# A nanobody against a halobacterial aminoglycoside 3-N-acetyltransferase

The surface covered by this nanobody, on an aminoglycoside 3-N-acetyltransferase from Halobacteria, was built mostly of loops, with contributions from helices and strands. It mixed charged side chains with small polar and hydrophobic ones.

Target sequence: MSLSQDELRAGLRGLGLESGSRVVVHSSLSSLGRIEGGAETVVSALLDAVGSDGTVAVPAFTRYDEPYDPDESPSMTGAVTEALRRRDGAVRSPHPTKSIAVIGPDADALVADHAPANSIGPGSPLHRLLDRDGRVLLLGVDHTANSAIHVAERLANVSYRDQTAWTETTIDGSIESVEVNRVHCSRGFEVVRPLADHAGIVSRGEIGRANARLLDGHALLSVVVELLEADPGALLCSVPDCDRCQYARERIADTD

Starting nanobody: EVQLLESGGGLVQPGGSLRLSCAASGRTDELNAMGWFRQAPGKGREFVATILWDVGTTYYGDSVKGRFTISRDNSKNTAYLQMNSLRAEDTAVYYCAAMRFVWDDVGDTDEVHYWGQGTQVTVSS

In silico complex, binder last:
Amino acid sequence: MSLSQDELRAGLRGLGLESGSRVVVHSSLSSLGRIEGGAETVVSALLDAVGSDGTVAVPAFTRYDEPYDPDESPSMTGAVTEALRRRDGAVRSPHPTKSIAVIGPDADALVADHAPANSIGPGSPLHRLLDRDGRVLLLGVDHTANSAIHVAERLANVSYRDQTAWTETTIDGSIESVEVNRVHCSRGFEVVRPLADHAGIVSRGEIGRANARLLDGHALLSVVVELLEADPGALLCSVPDCDRCQYARERIADTD
Amino acid sequence: EVQLLESGGGLVQPGGSLRLSCAASGRTDELNAMGWFRQAPGKGREFVATILWDVGTTYYGDSVKGRFTISRDNSKNTAYLQMNSLRAEDTAVYYCAAMRFVWDDVGDTDEVHYWGQGTQVTVSS
């Protein structure tokens, strides 16, 4: 059986999205099961759930090895994000690899001044959304997809820093080289789940076949900052050859 | 847990073709991308190709653009790599890779959550 737009909207409302809500959505389309109209229907249901006064944002991240064009570059971060990015009325931030696509009355303010050195840190579009009472929706994904946690790494001032890379962007039709930050490894982020559950900040439900979690942005950032203050390595993954996490462990050890 | 079952490698003459397959099983509902990396003797793993699962967007390494094509069959949770116009330089062990989420770069081994066992491809006259 295919899920309809109305069924999706009802599930989103049941989870706690309301008219006027601001939400950043991390999603897996396939986790939902069959959807009438696919990703476009999911976007429509999200917009319907938050209403014309609400805001829907998605990470619309792109490759390092092709020039970024905010009008043309496809999103790597799921079919729902690509569908939202392509929707009339969407605006997209200028960060060459970590752009955010947004629909809503706040969109221009949220995407403005997305500096190459600050993809997902304090003052970035994602952080601005959370500062405006934004919520985080994990739709069929876990915290390893949760970009908001990178904001908390920077707020906690962990001793490991984002590395950088050179890429290209399109400015007025010309291709220019730019150095961007690369956010740290997210493979270890699901350690946040039991802490968020214990703090009572998670609204849970099923939407189609997917488990969904909706979290208040301020509360999520607080939980993760407290975790990092107690254990600066808490978010690092256990994969033996993860260069980013090895670097991070060395940086932490040097500051103790 | 996700398991990746690879097939399709072998010996082929220059200019020939091979098709690799990688079938994912287990908790596959959260996979965002599948693809291939390759490792020639004495070298690191080189990005070959990735396909985004829900969207179908494809990405290729510079050395294989125009010759290799990645595709998917979502009903079988299987990705395919069609390798045409093979060259001696394509000789390597090809590793299927799967990503739950892609946050930085589809061509970065740090984005890979699951690896296959590897399949030898040998291009020799």

All structures were predicted, and every binding outcome was computed from them rather than measured. Numbering is sequential along each chain and follows no antibody scheme.

Initially, the binder's CDR1 lay beside target S28 and S30, CDR2 covered target R63, M76 and A79, and CDR3 reached target K98, D142, R182, R187 and R244. Each design introduced binder substitutions into the best sequence so far, called the reference, and was compared with it.

## 1. Y59→E and D108→Y

Binder Y59, in CDR2, rested against target R63, while D108, in CDR3, formed salt bridges with target R182 and R244. The predicted interaction suffered greatly when both were replaced. No reliable pose emerged, and the starting design remained the reference. Lost aromatic packing or lost charge pairing could have been responsible.

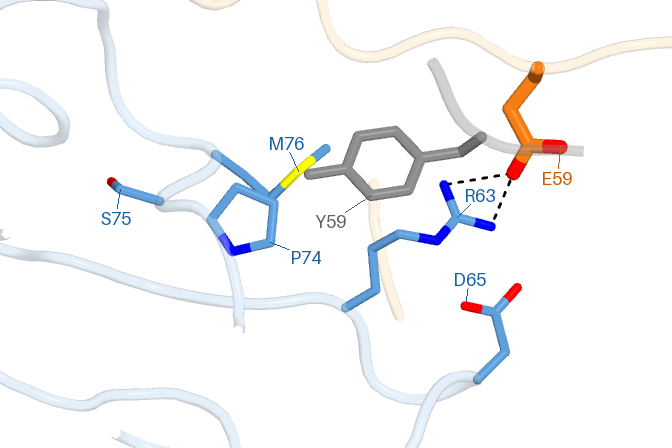
Y59→E near target R63, D65 and M76, with the old side chain in gray, the new one in orange and target residues in blue. Dashes in these pictures mark polar contacts in a single prediction; the text counts only contacts that most of the models share.

## 2. D104→A

In CDR3, D104 hydrogen-bonded to target Y64 and paired with target K98, R182 and R244. The alanine mutant was expected to bind less avidly than the reference and was set aside. Its placement was uncertain, but removing a carboxylate from this basic cluster probably sacrificed useful attraction.

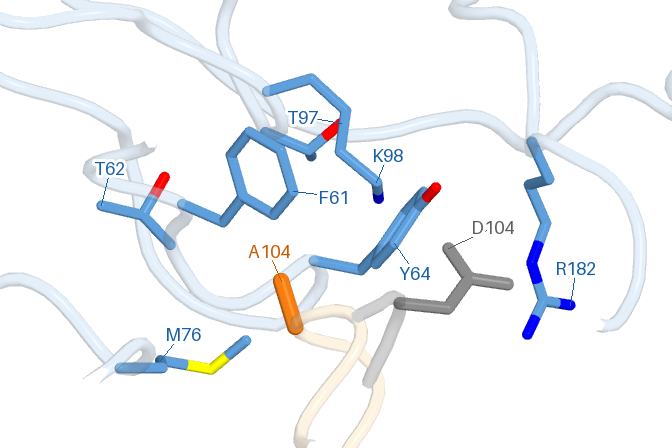
D104→A, laid onto the reference pose, near target Y64, K98 and R182.

## 3. N32→A and Y59→H

N32, in CDR1, only grazed target M76, T77 and G78, while binder Y59 leaned on target R63. When these substitutions were modeled, the complex was strongly destabilized, and neither was kept. No convincing arrangement was found. Histidine may have replaced tyrosine poorly against arginine, although the alanine could also have contributed.

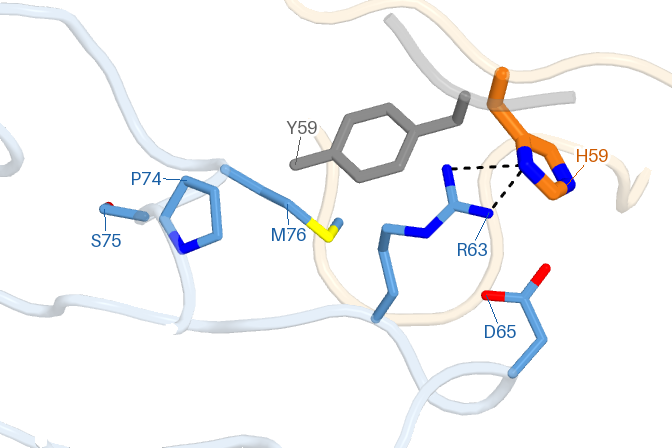
Y59→H beside target R63, P74 and M76.

## 4. N32→D and W103→E

Binder N32 lay at the edge of contact, whereas W103, in CDR3, packed against target P59, F61, T77 and A145 and made hydrogen bonds with target K98 and T144. For this pair, the computed binding verdict was highly favorable, and the design became the reference.

Binder E103 retained contact with target F61, met V183, and hydrogen-bonded to target S147, H150 and S186. Binder D32 remained marginal. Elsewhere, binder E30 no longer lay close to the like-charged target D142, though binder D29 and D54 lost hydrogen bonds. The target's hydroxyl and imidazole groups plausibly suited a carboxylate better than an indole, but neither substitution was tested alone.

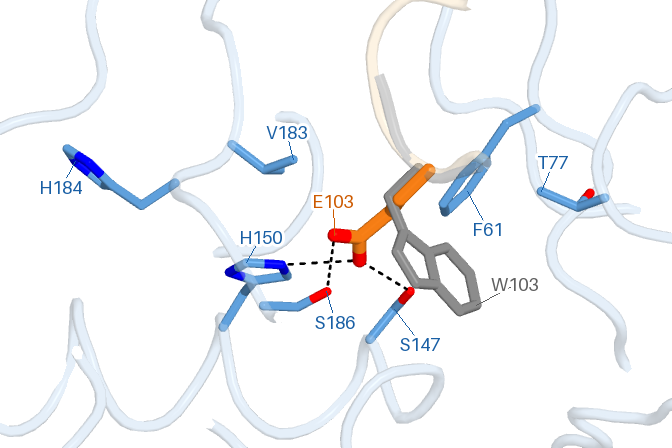
W103→E among target F61, S147, H150 and S186.

## 5. F101→H

F101, in CDR3, lay against target T144. Per the model, F101→H probably left recognition of the target about the same, so the reference stood. Histidine packed against target T144 and A145 and added hydrogen bonds to S186 and the T144 backbone. These bonds may merely have repaid the cost of taking a polar ring out of water.

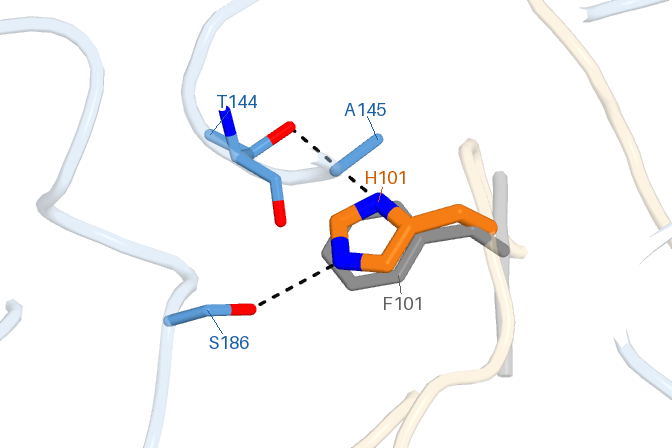
F101→H beside target T144, A145 and S186.

## 6. F101→M and D110→M

Binder F101 touched target T144. D110, further along CDR3, formed a salt bridge with target R244 and hydrogen-bonded to the target backbone at D243 and R244. The modeled interaction suffered severely with the methionines, which were discarded. No trustworthy pose resulted. Methionine could not have reproduced the aspartate's polar bonds, a likely cost, but losing the ring at 101 may also have mattered.

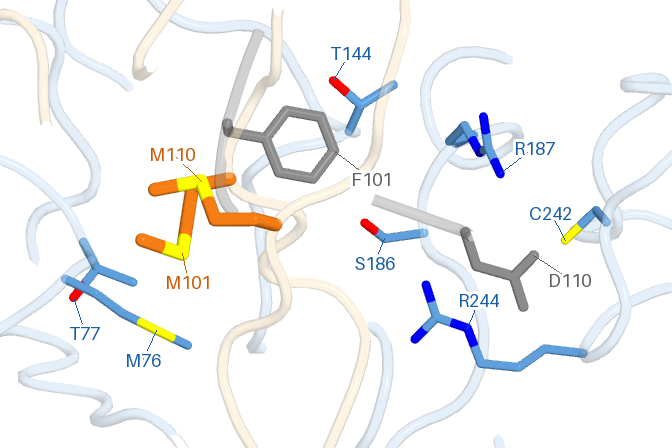
F101→M and D110→M, laid onto the reference pose, near target T144, R187 and R244.

## 7. Y59→N and E111→G

Binder Y59 now contacted target R63 and M76, and E111, in CDR3, paired with target R244. The double mutant was predicted to bind far less avidly than the reference and was dropped. Its position was unresolved. Reduced packing, a missing salt bridge and a looser loop were all possible causes.

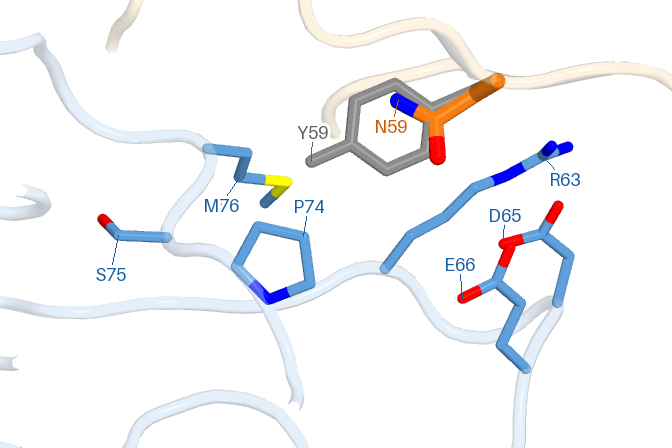
Y59→N, laid onto the reference pose, near target R63 and M76.

## 8. D104→W

Binder D104 still joined target Y64 and the basic cluster of K98, R182 and R244. When D104→W was modeled, the complex was greatly destabilized, and aspartate was retained. The variant could not be placed reliably. As with alanine, lost charge was a likely cause, here perhaps compounded by crowding from the large ring.

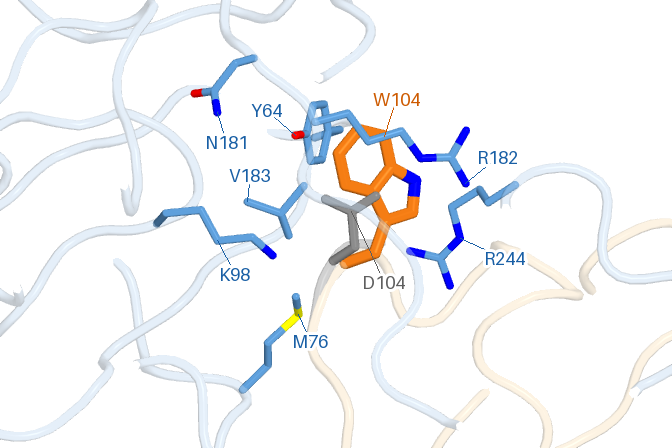
D104→W among target Y64, K98, R182 and R244.

## 9. R100→K

R100, in CDR3, formed a salt bridge with target D142. The predicted verdict on R100→K was favorable, and this design became the reference.

Lysine preserved the bridge. Elsewhere, binder D54 gained hydrogen bonds to target L29 and S30, while binder D29 lost its bond to S30 and some contacts with target R63 lapsed. The nanobody may have settled differently, but the local contacts did not explain the gain.

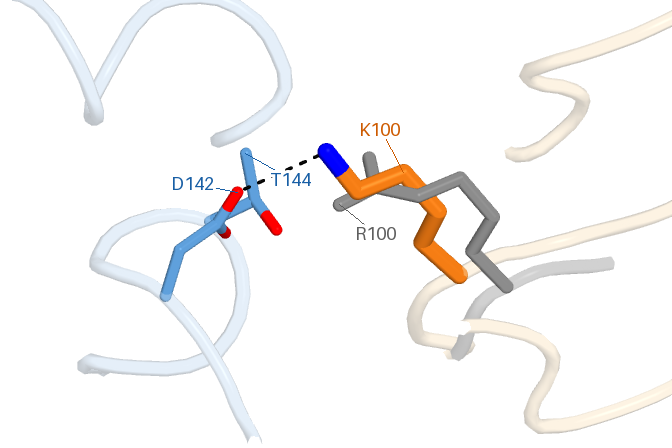
R100→K beside target D142 and T144.

## 10. D110→E and E111→F

Both binder acids paired with target R244, and D110 also bonded to the adjoining target backbone. Per the model, these substitutions probably impaired recognition severely, and they were not carried forward. No dependable pose was obtained. Glutamate kept the charge at 110, so its extra length, the replacement of an acid by a ring at 111, or both may have been responsible.

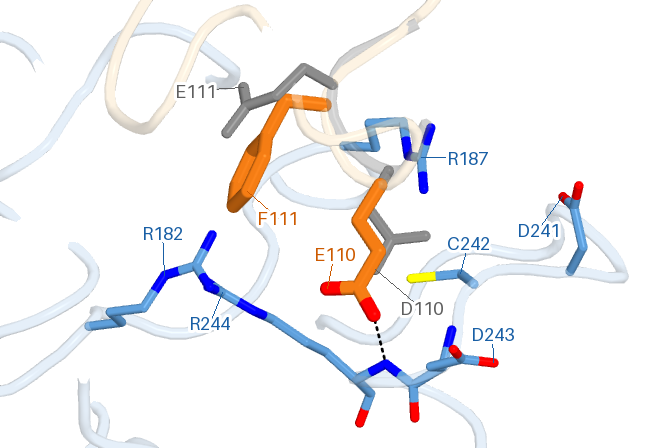
D110→E and E111→F near target R187, D243 and R244.

## 11. V106→E and D110→R

V106, in CDR3, only brushed target R63, while binder D110 engaged the target loop from C242 to R244. The computed interaction suffered heavily in this variant, leaving the reference unchanged. The geometry was uncertain. An arginine facing target R244 would probably be repelled, though its effect could not be separated from that of V106→E.

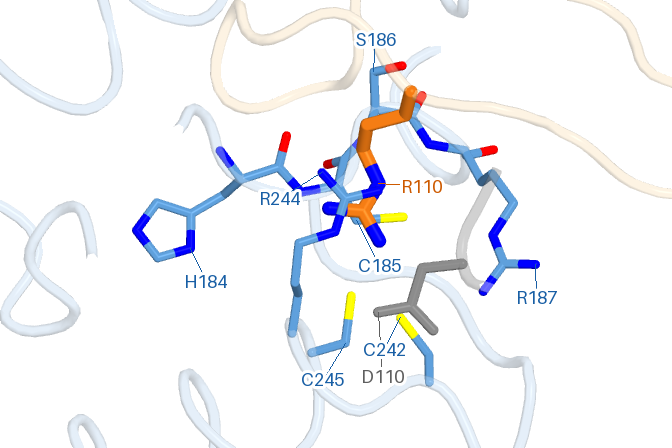
D110→R, laid onto the reference pose, near target R187, C242 and R244.

## 12. D108→A and V112→Y

In CDR3, D108 paired with target R182, and the backbone of V112 hydrogen-bonded to target R187. This mutant was expected to bind much less avidly than the reference and was set aside.

Binder Y112 kept the backbone bond, but A108 scarcely reached target R182, and binder D110 lost its bond to the target R244 backbone. The missing salt bridge offered a simple explanation, although tyrosine's bulk might also have disturbed the loop.

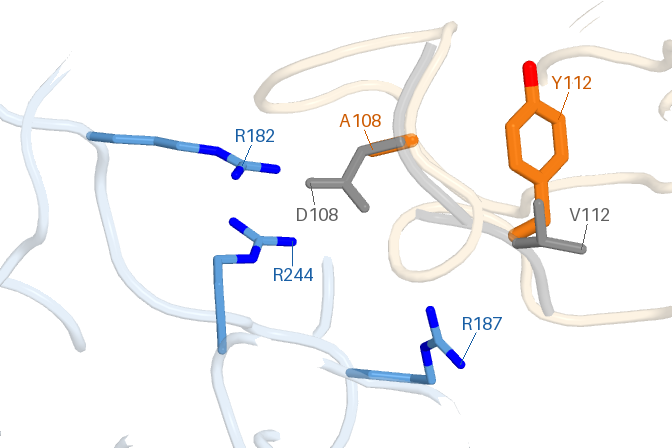
D108→A and V112→Y near target R182, R187 and R244.

## 13. V55→L and V102→G

V55, in CDR2, sat against target A79, and V102, in CDR3, lightly touched target M76 and T77. When the pair was modeled, the complex was sharply destabilized, so both valines stayed. No clear binding mode emerged. Leucine may have been too large, or glycine may have made CDR3 too flexible.

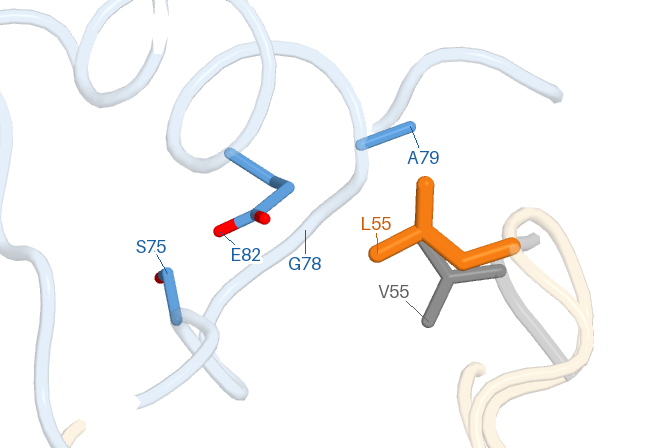
V55→L beside target G78, A79 and E82.

## 14. T57→R and G107→D

Neither T57, in CDR2, nor G107, in CDR3, had a persistent contact with the target. The computed binding verdict on these substitutions was favorable, and both were kept.

Binder R57 reached target P74. Binder D107 formed a salt bridge with target R63, as did binder D105, which also bonded to the target Y64 backbone. These additions apparently outweighed the proximity of both acids to target D65, but the gain could not be assigned to either substitution.

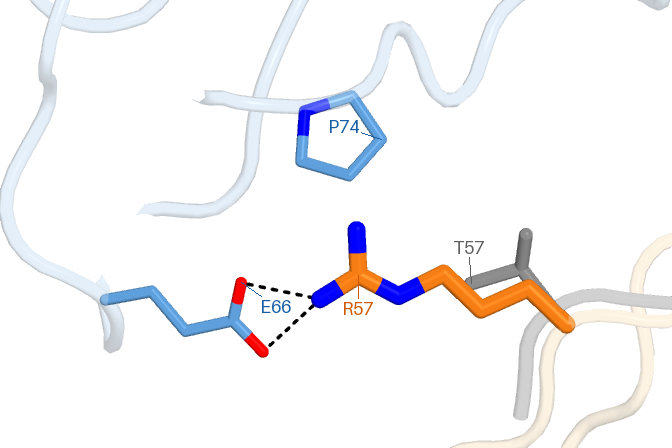
T57→R near target E66 and P74.

## The resulting nanobody

Design 14 was the best overall. It carried N32→D, T57→R, R100→K, W103→E and G107→D, and was predicted to bind far better than the starting nanobody.

Final sequence: EVQLLESGGGLVQPGGSLRLSCAASGRTDELDAMGWFRQAPGKGREFVATILWDVGRTYYGDSVKGRFTISRDNSKNTAYLQMNSLRAEDTAVYYCAAMKFVEDDVDDTDEVHYWGQGTQVTVSS

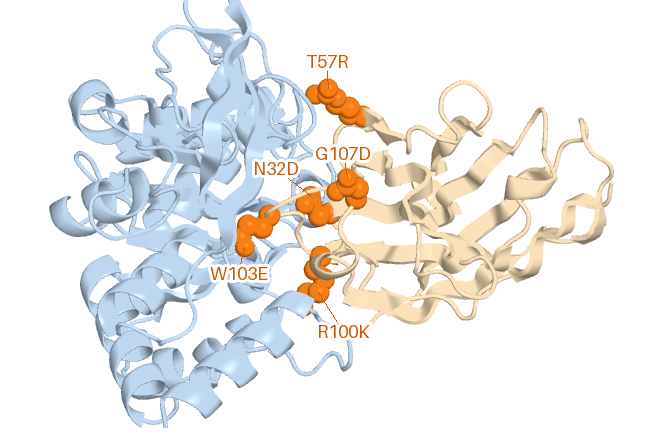
The whole final complex, with the target in pale blue, the binder in pale orange and the substituted side chains as orange spheres.

## What this target wants from a binder

The predictions favored an acidic CDR3 matched to the target's basic residues. The clearest case was binder D104, facing target K98, R182 and R244, where both a small and a large uncharged replacement fared worse. Paired substitutions suggested, less directly, keeping binder D108 against target R182, D110 and E111 against target R244, and D107 against target R63. They also pointed to glutamate at 103, accepting hydrogen bonds from target S147 and H150.

Around these acids, the predictions preferred lysine to arginine at 100, opposite target D142, and accepted phenylalanine or histidine at 101. In CDR2, the favored design packed Y59 against target R63, V55 against A79 and R57 against P74.

The changes to avoid were those that removed or reversed the salt-bridging CDR3 acids. Every design replacing binder Y59 or D110 also fared far worse, although always alongside another substitution. Extra hydrogen bonds alone did not ensure better predicted binding.